# Mutating a nanobody against sulfite reductase

The target is sulfite reductase from Thermodesulfobacteriota, possibly a single domain of it.

Target sequence: METVEYMGKTFSVDEDGFIDDFNNYCPEWLQWVKTVEGIDEINDEHMKLVVVLRDYYAKNGIAPMVRILSKTTGFKLKHIYELFPSGPGKGACKMAALPKPTGCV

Starting nanobody, numbered sequentially along the chain: QVQLVESGGGLVQPGGSLRLSCAASGSITYILNMGWYRQAPGEQRESVASMSLAGSTRYADSVKGRFTISRDNAKNTVALQMNSLKPEDTAVYYCHAFVYVSGRLGNYWGQGTQVTVSS

This is the structural model for those sequences.
Amino acid sequence: METVEYMGKTFSVDEDGFIDDFNNYCPEWLQWVKTVEGIDEINDEHMKLVVVLRDYYAKNGIAPMVRILSKTTGFKLKHIYELFPSGPGKGACKMAALPKPTGCV
Amino acid sequence: QVQLVESGGGLVQPGGSLRLSCAASGSITYILNMGWYRQAPGEQRESVASMSLAGSTRYADSVKGRFTISRDNAKNTVALQMNSLKPEDTAVYYCHAFVYVSGRLGNYWGQGTQVTVSS
């Protein structure tokens, strides 16, 4: 386990940079992942992905498959990569403070 | 622009109950997490309970089984039902929200409401 310190907050992350506590969801975490992804500004579309991912995970115990995420948000996969350069798994799920996904690699 | 308003504090005897309520107003896209902190005189502010937009709850160990958080996402409100109150629960209770407003993320705080548990 690794430690990330950002803007006065400390996060415990796995070897791939995923937070180890779903409830450690705060502005500093999202801003940290924004930095890691190289995102200029978090916008409404980023937040729609994050909210949809967290809702699905809370109901199902796993992250959605990419086709489900795309259908639910209305975003094509290409657009999701435009929003999160590391993609839906390594980018969007990480910002959403989900554990490292097995289903949306 | 975002405001949080608490209500429901007061004086109660040990073993009694209180219900705190908090409403968020303003231009809000998402309230990502909403809950309660408390601060006793001379102490640091501590998290008491919270609930995310997805319905995940968190409680401080000292209040588990006695306090219950609930949230109405349509009304942007959170409530804290406090049962079996103890003198050590005496504090100012602050509503807190983790909010996204088009382009900005932030933490917002209410003005606080006093809870006093005394015989």

All structures and outcomes here are computed rather than measured, with each effect judged by comparing how a structure prediction model scores the interfaces.

## Trial 1: Tyr30→Ala/Leu32→Trp

Both mutations lie in the nanobody's CDR1. Tyr30 rests against the target's Met47 and Val51, and Leu32 against its Tyr25 and Met47.

The result is a large predicted loss, so the starting design remains the current lead. The model cannot place the variant with confidence. Alanine removes a ring from a hydrophobic patch, while tryptophan may crowd the space beside it, and either could be responsible.

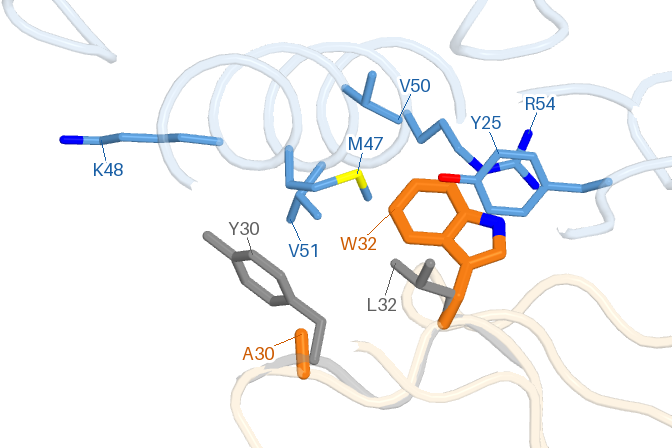
Tyr30→Ala/Leu32→Trp overlaid on the earlier pose near target Tyr25, Met47 and Val51, with old side chains gray, new ones orange and target residues blue. In every panel, a dashed line is a polar contact in that particular model; the text counts only contacts that most of the models share.

## Trial 2: Phe98→Val/Gly103→Val

In CDR3, Phe98 covers the target's Tyr25, Cys26, Pro27 and Leu30, where a loop enters a helix. Gly103 only grazes target Ile42 and Asp44.

Predicted binding is reduced, and the pair is dropped. Val98 reaches only Pro27, Val103 just brushes Ile42, and the binder's Leu105 shifts from target Met47 to Tyr25. Losing the ring's broad coverage is a likely cause, though the glycine replacement may contribute.

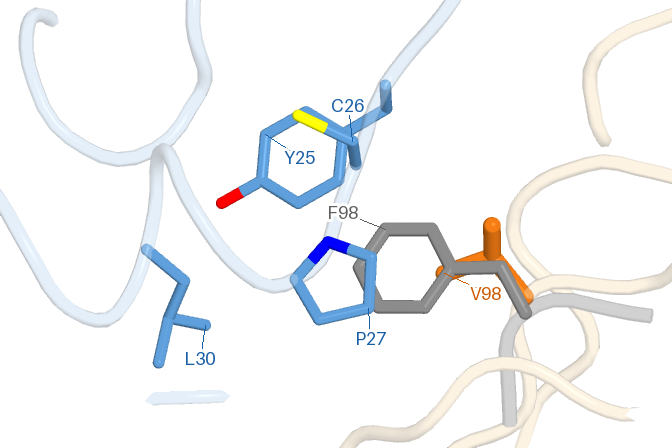
Phe98→Val with target Tyr25, Cys26, Pro27 and Leu30.

## Trial 3: Thr57→Pro/Leu105→Asp

Thr57 in CDR2 has marginal contact with the target's Asn23. Leu105 in CDR3 nestles against target Pro27, Leu30 and Met47.

This variant comes out far behind in the prediction and is discarded. No reliable binding pose emerges. Aspartate would bring a charge into nonpolar surroundings, and proline could distort the CDR2 backbone, but the trial cannot separate these effects.

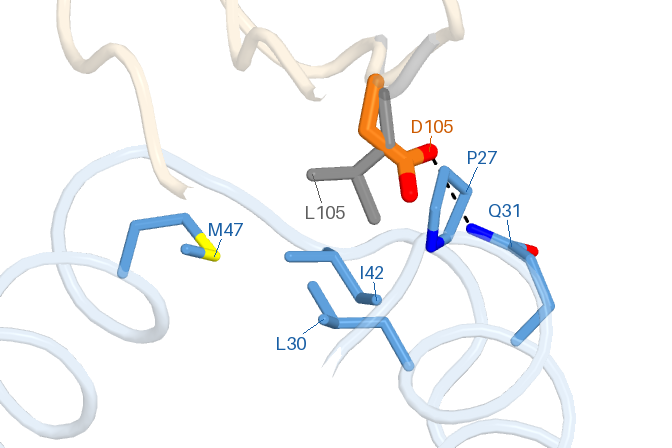
Leu105→Asp with target Pro27, Leu30, Gln31 and Met47.

## Trial 4: Ser56→Gly/Gly103→Ser

Ser56 in CDR2 lies against the target's Phe22, while Gly103 in CDR3 skims target Ile42 and Asp44.

The variant is inferior by the score, and the current lead stays. Gly56 leaves Phe22 and only grazes Asn23. Ser103 meets target Glu41 and the binder's Ala54 meets target Arg54, but Leu105 loses target Met47. The new contacts apparently fail to repay the lost packing.

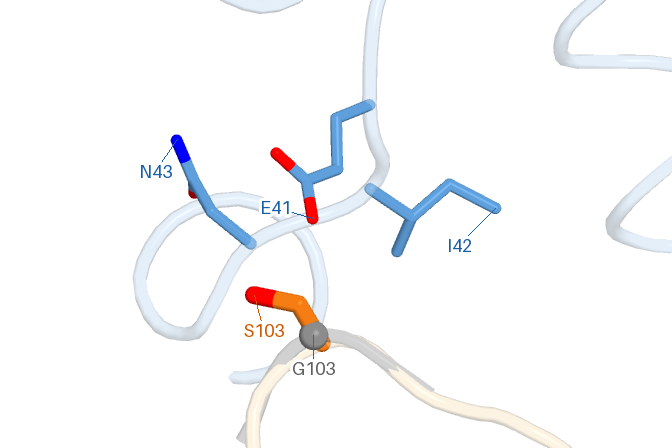
Gly103→Ser with target Glu41, Ile42 and Asn43.

## Trial 5: Leu53→Phe/Leu105→Val

Leu53 in CDR2 contacts Val51 on a target helix. Leu105 in CDR3 sits against the target's Pro27, Leu30 and Met47.

Predicted binding is improved, and this variant becomes the current lead. Phe53 keeps Val51 and extends to Asp55, while Val105 keeps Pro27 and Leu30 and exchanges Met47 for Gln31. Elsewhere in the binder, Ala54 reaches target Asp55, Asn107 hydrogen-bonds to target Glu28, and Ser56 trades target Phe22 for a hydrogen bond to Asn23. The loops seem to settle into a closer polar fit, although neither mutation can be credited alone.

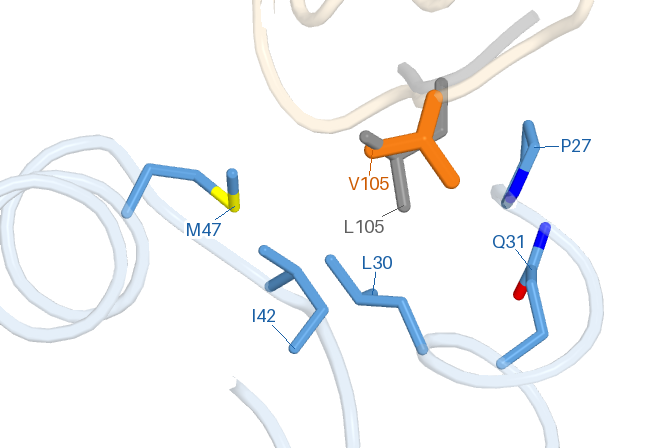
Leu105→Val with target Pro27, Leu30, Gln31 and Met47.

## Trial 6: Ser56→Thr

In the current lead, Ser56 of CDR2 hydrogen-bonds to Asn23 in a target loop. Threonine keeps the hydroxyl and adds a methyl group.

Predicted binding is essentially unchanged, so serine stays. Thr56 loses the hydrogen bond and lightly touches target Asn23 and Ala58, while the binder's Arg58 comes to rest on Asn23. Either that contact compensates or the bond contributes little.

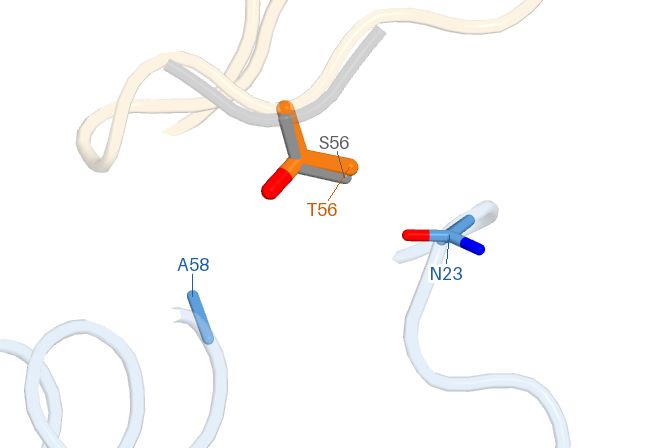
Ser56→Thr with target Asn23 and Ala58.

## Trial 7: Tyr30→Gly/Tyr100→Thr

Tyr30 of CDR1 covers the target's Met47 and Val51. Tyr100 of CDR3 lies against target Asp44 and Met47, hydrogen-bonding to both the side chain and backbone of Asp44.

A large predicted loss follows, and both tyrosines are retained. The model finds no dependable placement for the variant. Removing both rings probably leaves this target helix poorly covered, and threonine's hydroxyl has far less reach than tyrosine's.

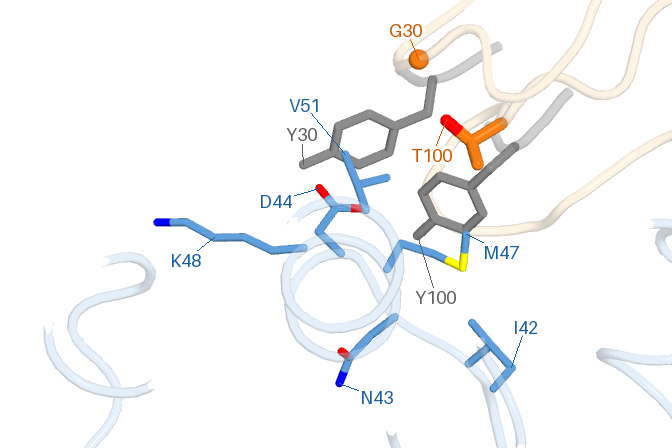
Tyr30→Gly/Tyr100→Thr overlaid on the earlier pose near target Asp44, Met47 and Val51.

## Trial 8: Phe98→Tyr

Phe98 in CDR3 presses against the target's Tyr25, Cys26 and Pro27. The mutation adds only a hydroxyl at the tip of the ring.

By the score the variant is far inferior, and it is set aside. Its position on the target is uncertain. The site may have no room for the hydroxyl, or may bury it without a hydrogen-bonding partner.

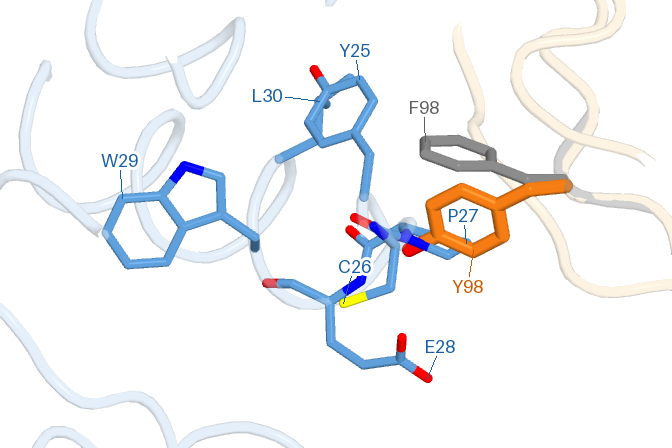
Phe98→Tyr overlaid on the earlier pose near target Tyr25, Cys26, Pro27 and Leu30.

## Trial 9: Tyr30→Gln/Leu32→Phe

These CDR1 residues share the target's Met47, with Tyr30 also touching Val51 and Leu32 also touching Tyr25.

Predicted binding is sharply reduced, leaving the current lead in place. No trustworthy complex is obtained. Glutamine offers a polar amide where a broad ring lay, and phenylalanine is larger and flatter than leucine. Either could spoil the fit around Met47.

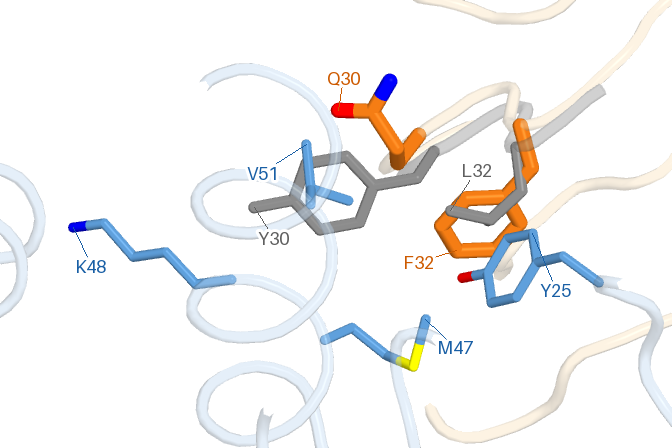
Tyr30→Gln/Leu32→Phe with target Tyr25, Met47 and Val51.

## Trial 10: Ser56→Val

Valine resembles threonine in shape but has no hydroxyl. Here it replaces the CDR2 serine that hydrogen-bonds to the target's Asn23.

The variant comes out behind in the prediction and is not kept. Val56 loses Asn23 and merely brushes target Ala58. Threonine also loses the hydrogen bond, without a penalty, so that bond alone cannot explain the result. A small polar group may simply suit this spot better than a hydrocarbon.

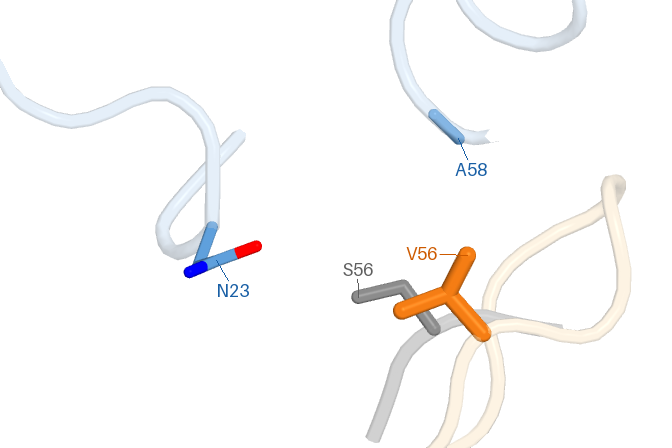
Ser56→Val with target Asn23 and Ala58.

## Trial 11: Phe53→Gln

Phe53 of CDR2 lies across the target's Val51 and Asp55, a turn apart on the same helix.

The mutation brings a predicted gain and is carried forward in the current lead. Gln53 gives up the ring's packing and hydrogen-bonds to Asp55, while the binder's Ser56 loses its bond to target Asn23. An amide can donate a hydrogen bond to a carboxylate, which likely makes it a better neighbour for Asp55 than a nonpolar ring.

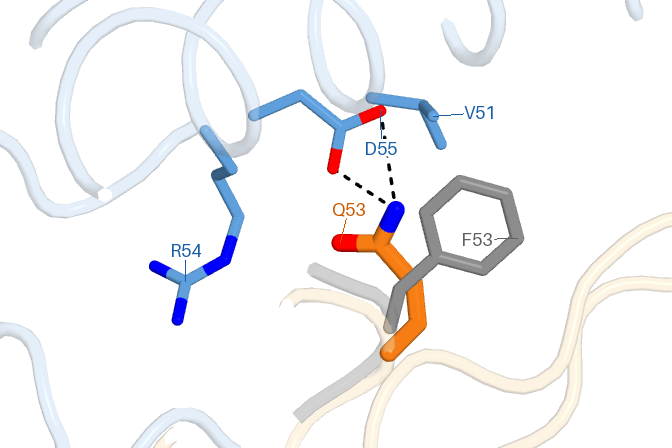
Phe53→Gln with target Val51, Arg54 and Asp55.

## Trial 12: Phe98→Asn

In the current lead, Phe98 of CDR3 spans the target's Tyr25, Cys26, Pro27 and Leu30. Asparagine is smaller and polar.

The predicted loss is large, and phenylalanine stays. The model cannot settle on a convincing pose. A short amide probably cannot cover this mostly nonpolar surface, and it would shed water with little in return.

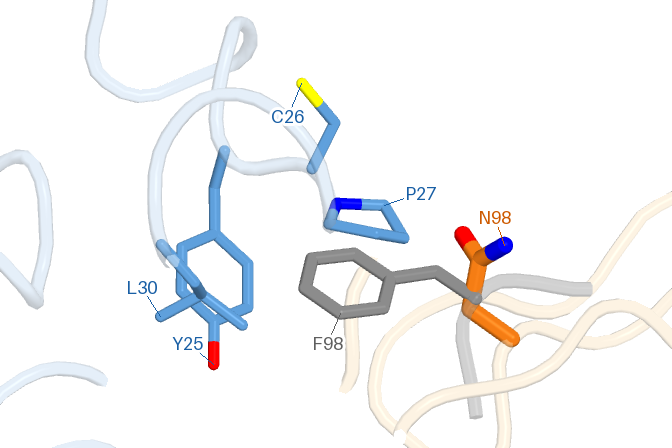
Phe98→Asn with target Tyr25, Cys26, Pro27 and Leu30.

## Trial 13: Leu32→His

Leu32 in CDR1 bridges the target's Tyr25 and Met47. Histidine puts a polar ring in its place.

This design falls far behind in the prediction and is dropped. His32 keeps both contacts and adds a hydrogen bond to Tyr25, and the binder's Arg58 forms a salt bridge with target Asp21. However, binder Tyr30 loses target Met47, and Gln53 loses its bond to target Asp55. The ring seems to disturb the surrounding fit at a cost that outweighs the new polar contacts.

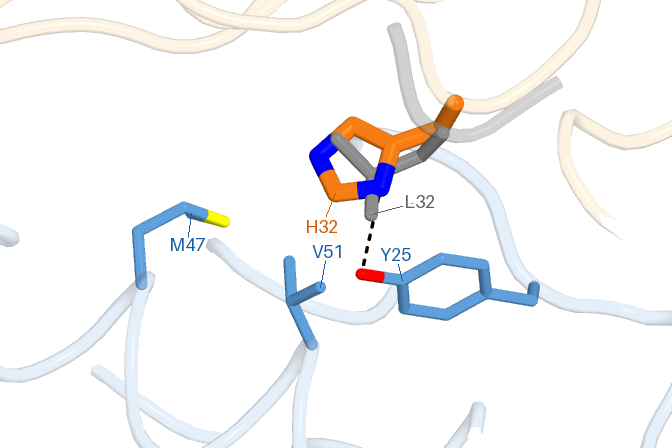
Leu32→His with target Tyr25, Met47 and Val51.

## Trial 14: Tyr100→Arg

Tyr100 in CDR3 hydrogen-bonds to the side chain and backbone of the target's Asp44 and lies against Asp44 and Met47. Arginine introduces a positive charge.

Predicted binding is greatly reduced, so the current lead is unchanged. The variant has no well-defined pose. Arginine could in principle pair with Asp44, but its flexible chain probably cannot reproduce the way tyrosine covers Met47 while holding a hydroxyl in position.

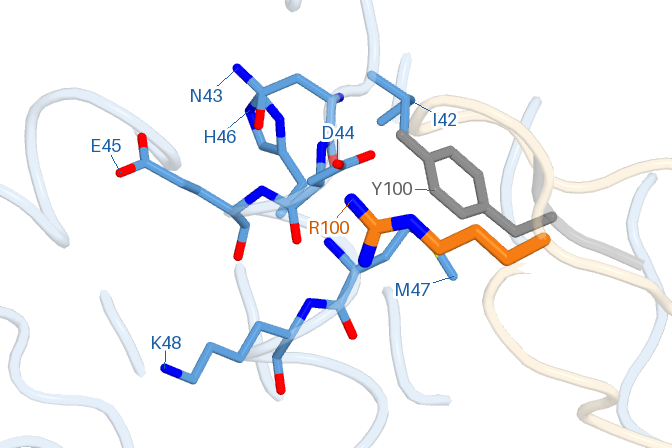
Tyr100→Arg overlaid on the earlier pose near target Asn43, Asp44 and Met47.

## Trial 15: Gly106→Asp

Gly106 in CDR3 makes only glancing contact with the target's Pro27.

The aspartate variant is far inferior by the score and is not adopted. Asp106 still only grazes Pro27, but the binder's neighbouring Asn107 loses its hydrogen bond to target Glu28. That alone hardly explains so large an effect. The new charge may repel Glu28, or the loop may need glycine's backbone freedom.

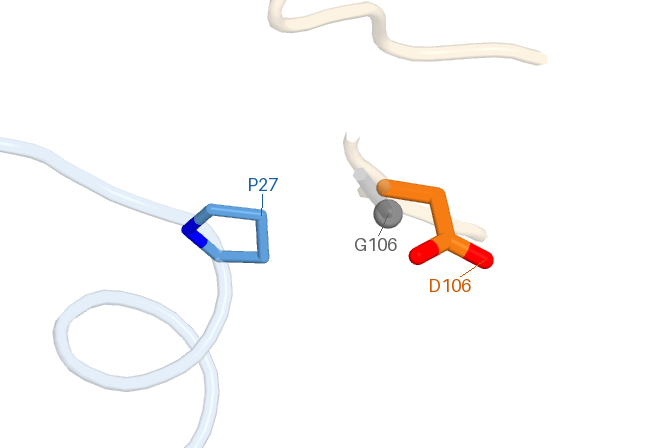
Gly106→Asp with target Pro27.

## Trial 16: Phe98→Leu

Leucine keeps this CDR3 position hydrophobic but removes the ring that contacts the target's Tyr25, Cys26, Pro27 and Leu30.

The outcome is a large predicted loss, and Phe98 is retained. Leu98 holds Tyr25, Cys26 and Pro27 but misses Leu30. The binder's Val105 loses target Gln31, and Asn107 loses its bond to target Glu28. Binder Gln53 gains contact with target Val51, and Tyr100 bonds to the backbone of target Asn43, evidently without compensating. With valine, tyrosine and asparagine variants also behind, the site appears to favor phenylalanine's particular shape and nonpolar character.

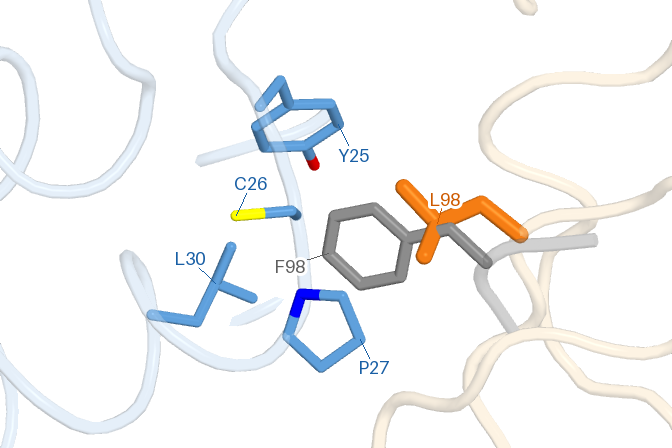
Phe98→Leu with target Tyr25, Cys26, Pro27 and Leu30.

## Trial 17: Tyr30→Ile/Tyr100→His

Tyr30 in CDR1 rests on the target's Met47 and Val51. Tyr100 in CDR3 also touches Met47 and hydrogen-bonds to target Asp44.

Predicted binding is much reduced, and the current lead stands. No reliable pose is found. Isoleucine keeps hydrophobicity and histidine keeps a ring, but both are shorter than tyrosine, and either may fall short of its partners.

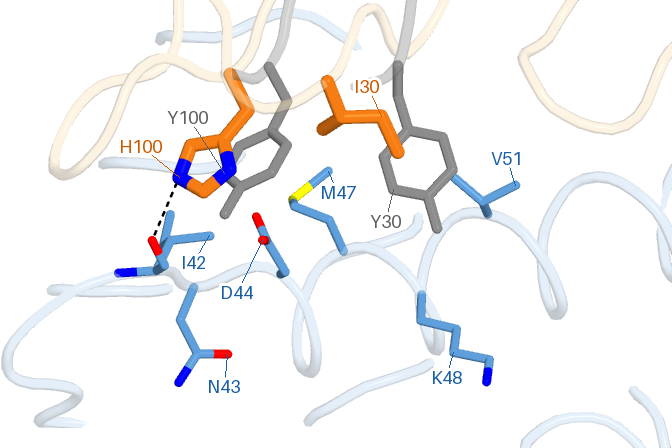
Tyr30→Ile/Tyr100→His with target Asp44, Met47 and Val51.

## The resulting design

The best design is the lead from trial 11, which differs from the start by Leu53→Gln/Leu105→Val. It comes out far ahead of the starting nanobody in the prediction, and its interface is modelled with confidence.

Final sequence: QVQLVESGGGLVQPGGSLRLSCAASGSITYILNMGWYRQAPGEQRESVASMSQAGSTRYADSVKGRFTISRDNAKNTVALQMNSLKPEDTAVYYCHAFVYVSGRVGNYWGQGTQVTVSS

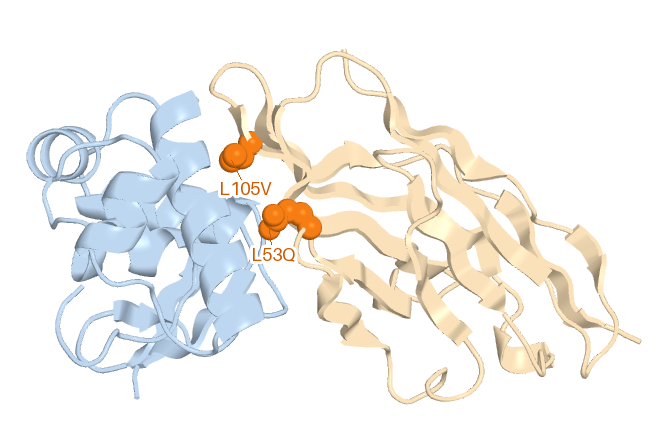
The whole final complex, with the target pale blue, the binder pale orange and the side chains that differ from the start as orange spheres.

## What this target wants from a binder

The predictions favor a closely fitted hydrophobic core. The binder needs phenylalanine at 98 over the target's Tyr25, Cys26, Pro27 and Leu30, leucine at 32 against target Tyr25 and Met47, and tyrosine at 100 to cover Met47 and hydrogen-bond to Asp44. Binder Tyr30, on target Met47 and Val51, is also worth keeping, although it is only ever changed alongside another residue. Valine at 105 fits against target Pro27, Leu30 and Gln31, but its own contribution is not isolated.

Around that core, the predictions favor neutral polar side chains: Gln53 bonding to target Asp55, Asn107 bonding to target Glu28, and serine or threonine at 56 near target Asn23.

They disfavor even conservative replacements for the binder's Phe98, a ring at 32, arginine or shorter residues at 100, valine at 56, and aspartate at 106 and possibly 105. An added hydrogen bond or salt bridge does not make a predicted gain if the surrounding fit suffers.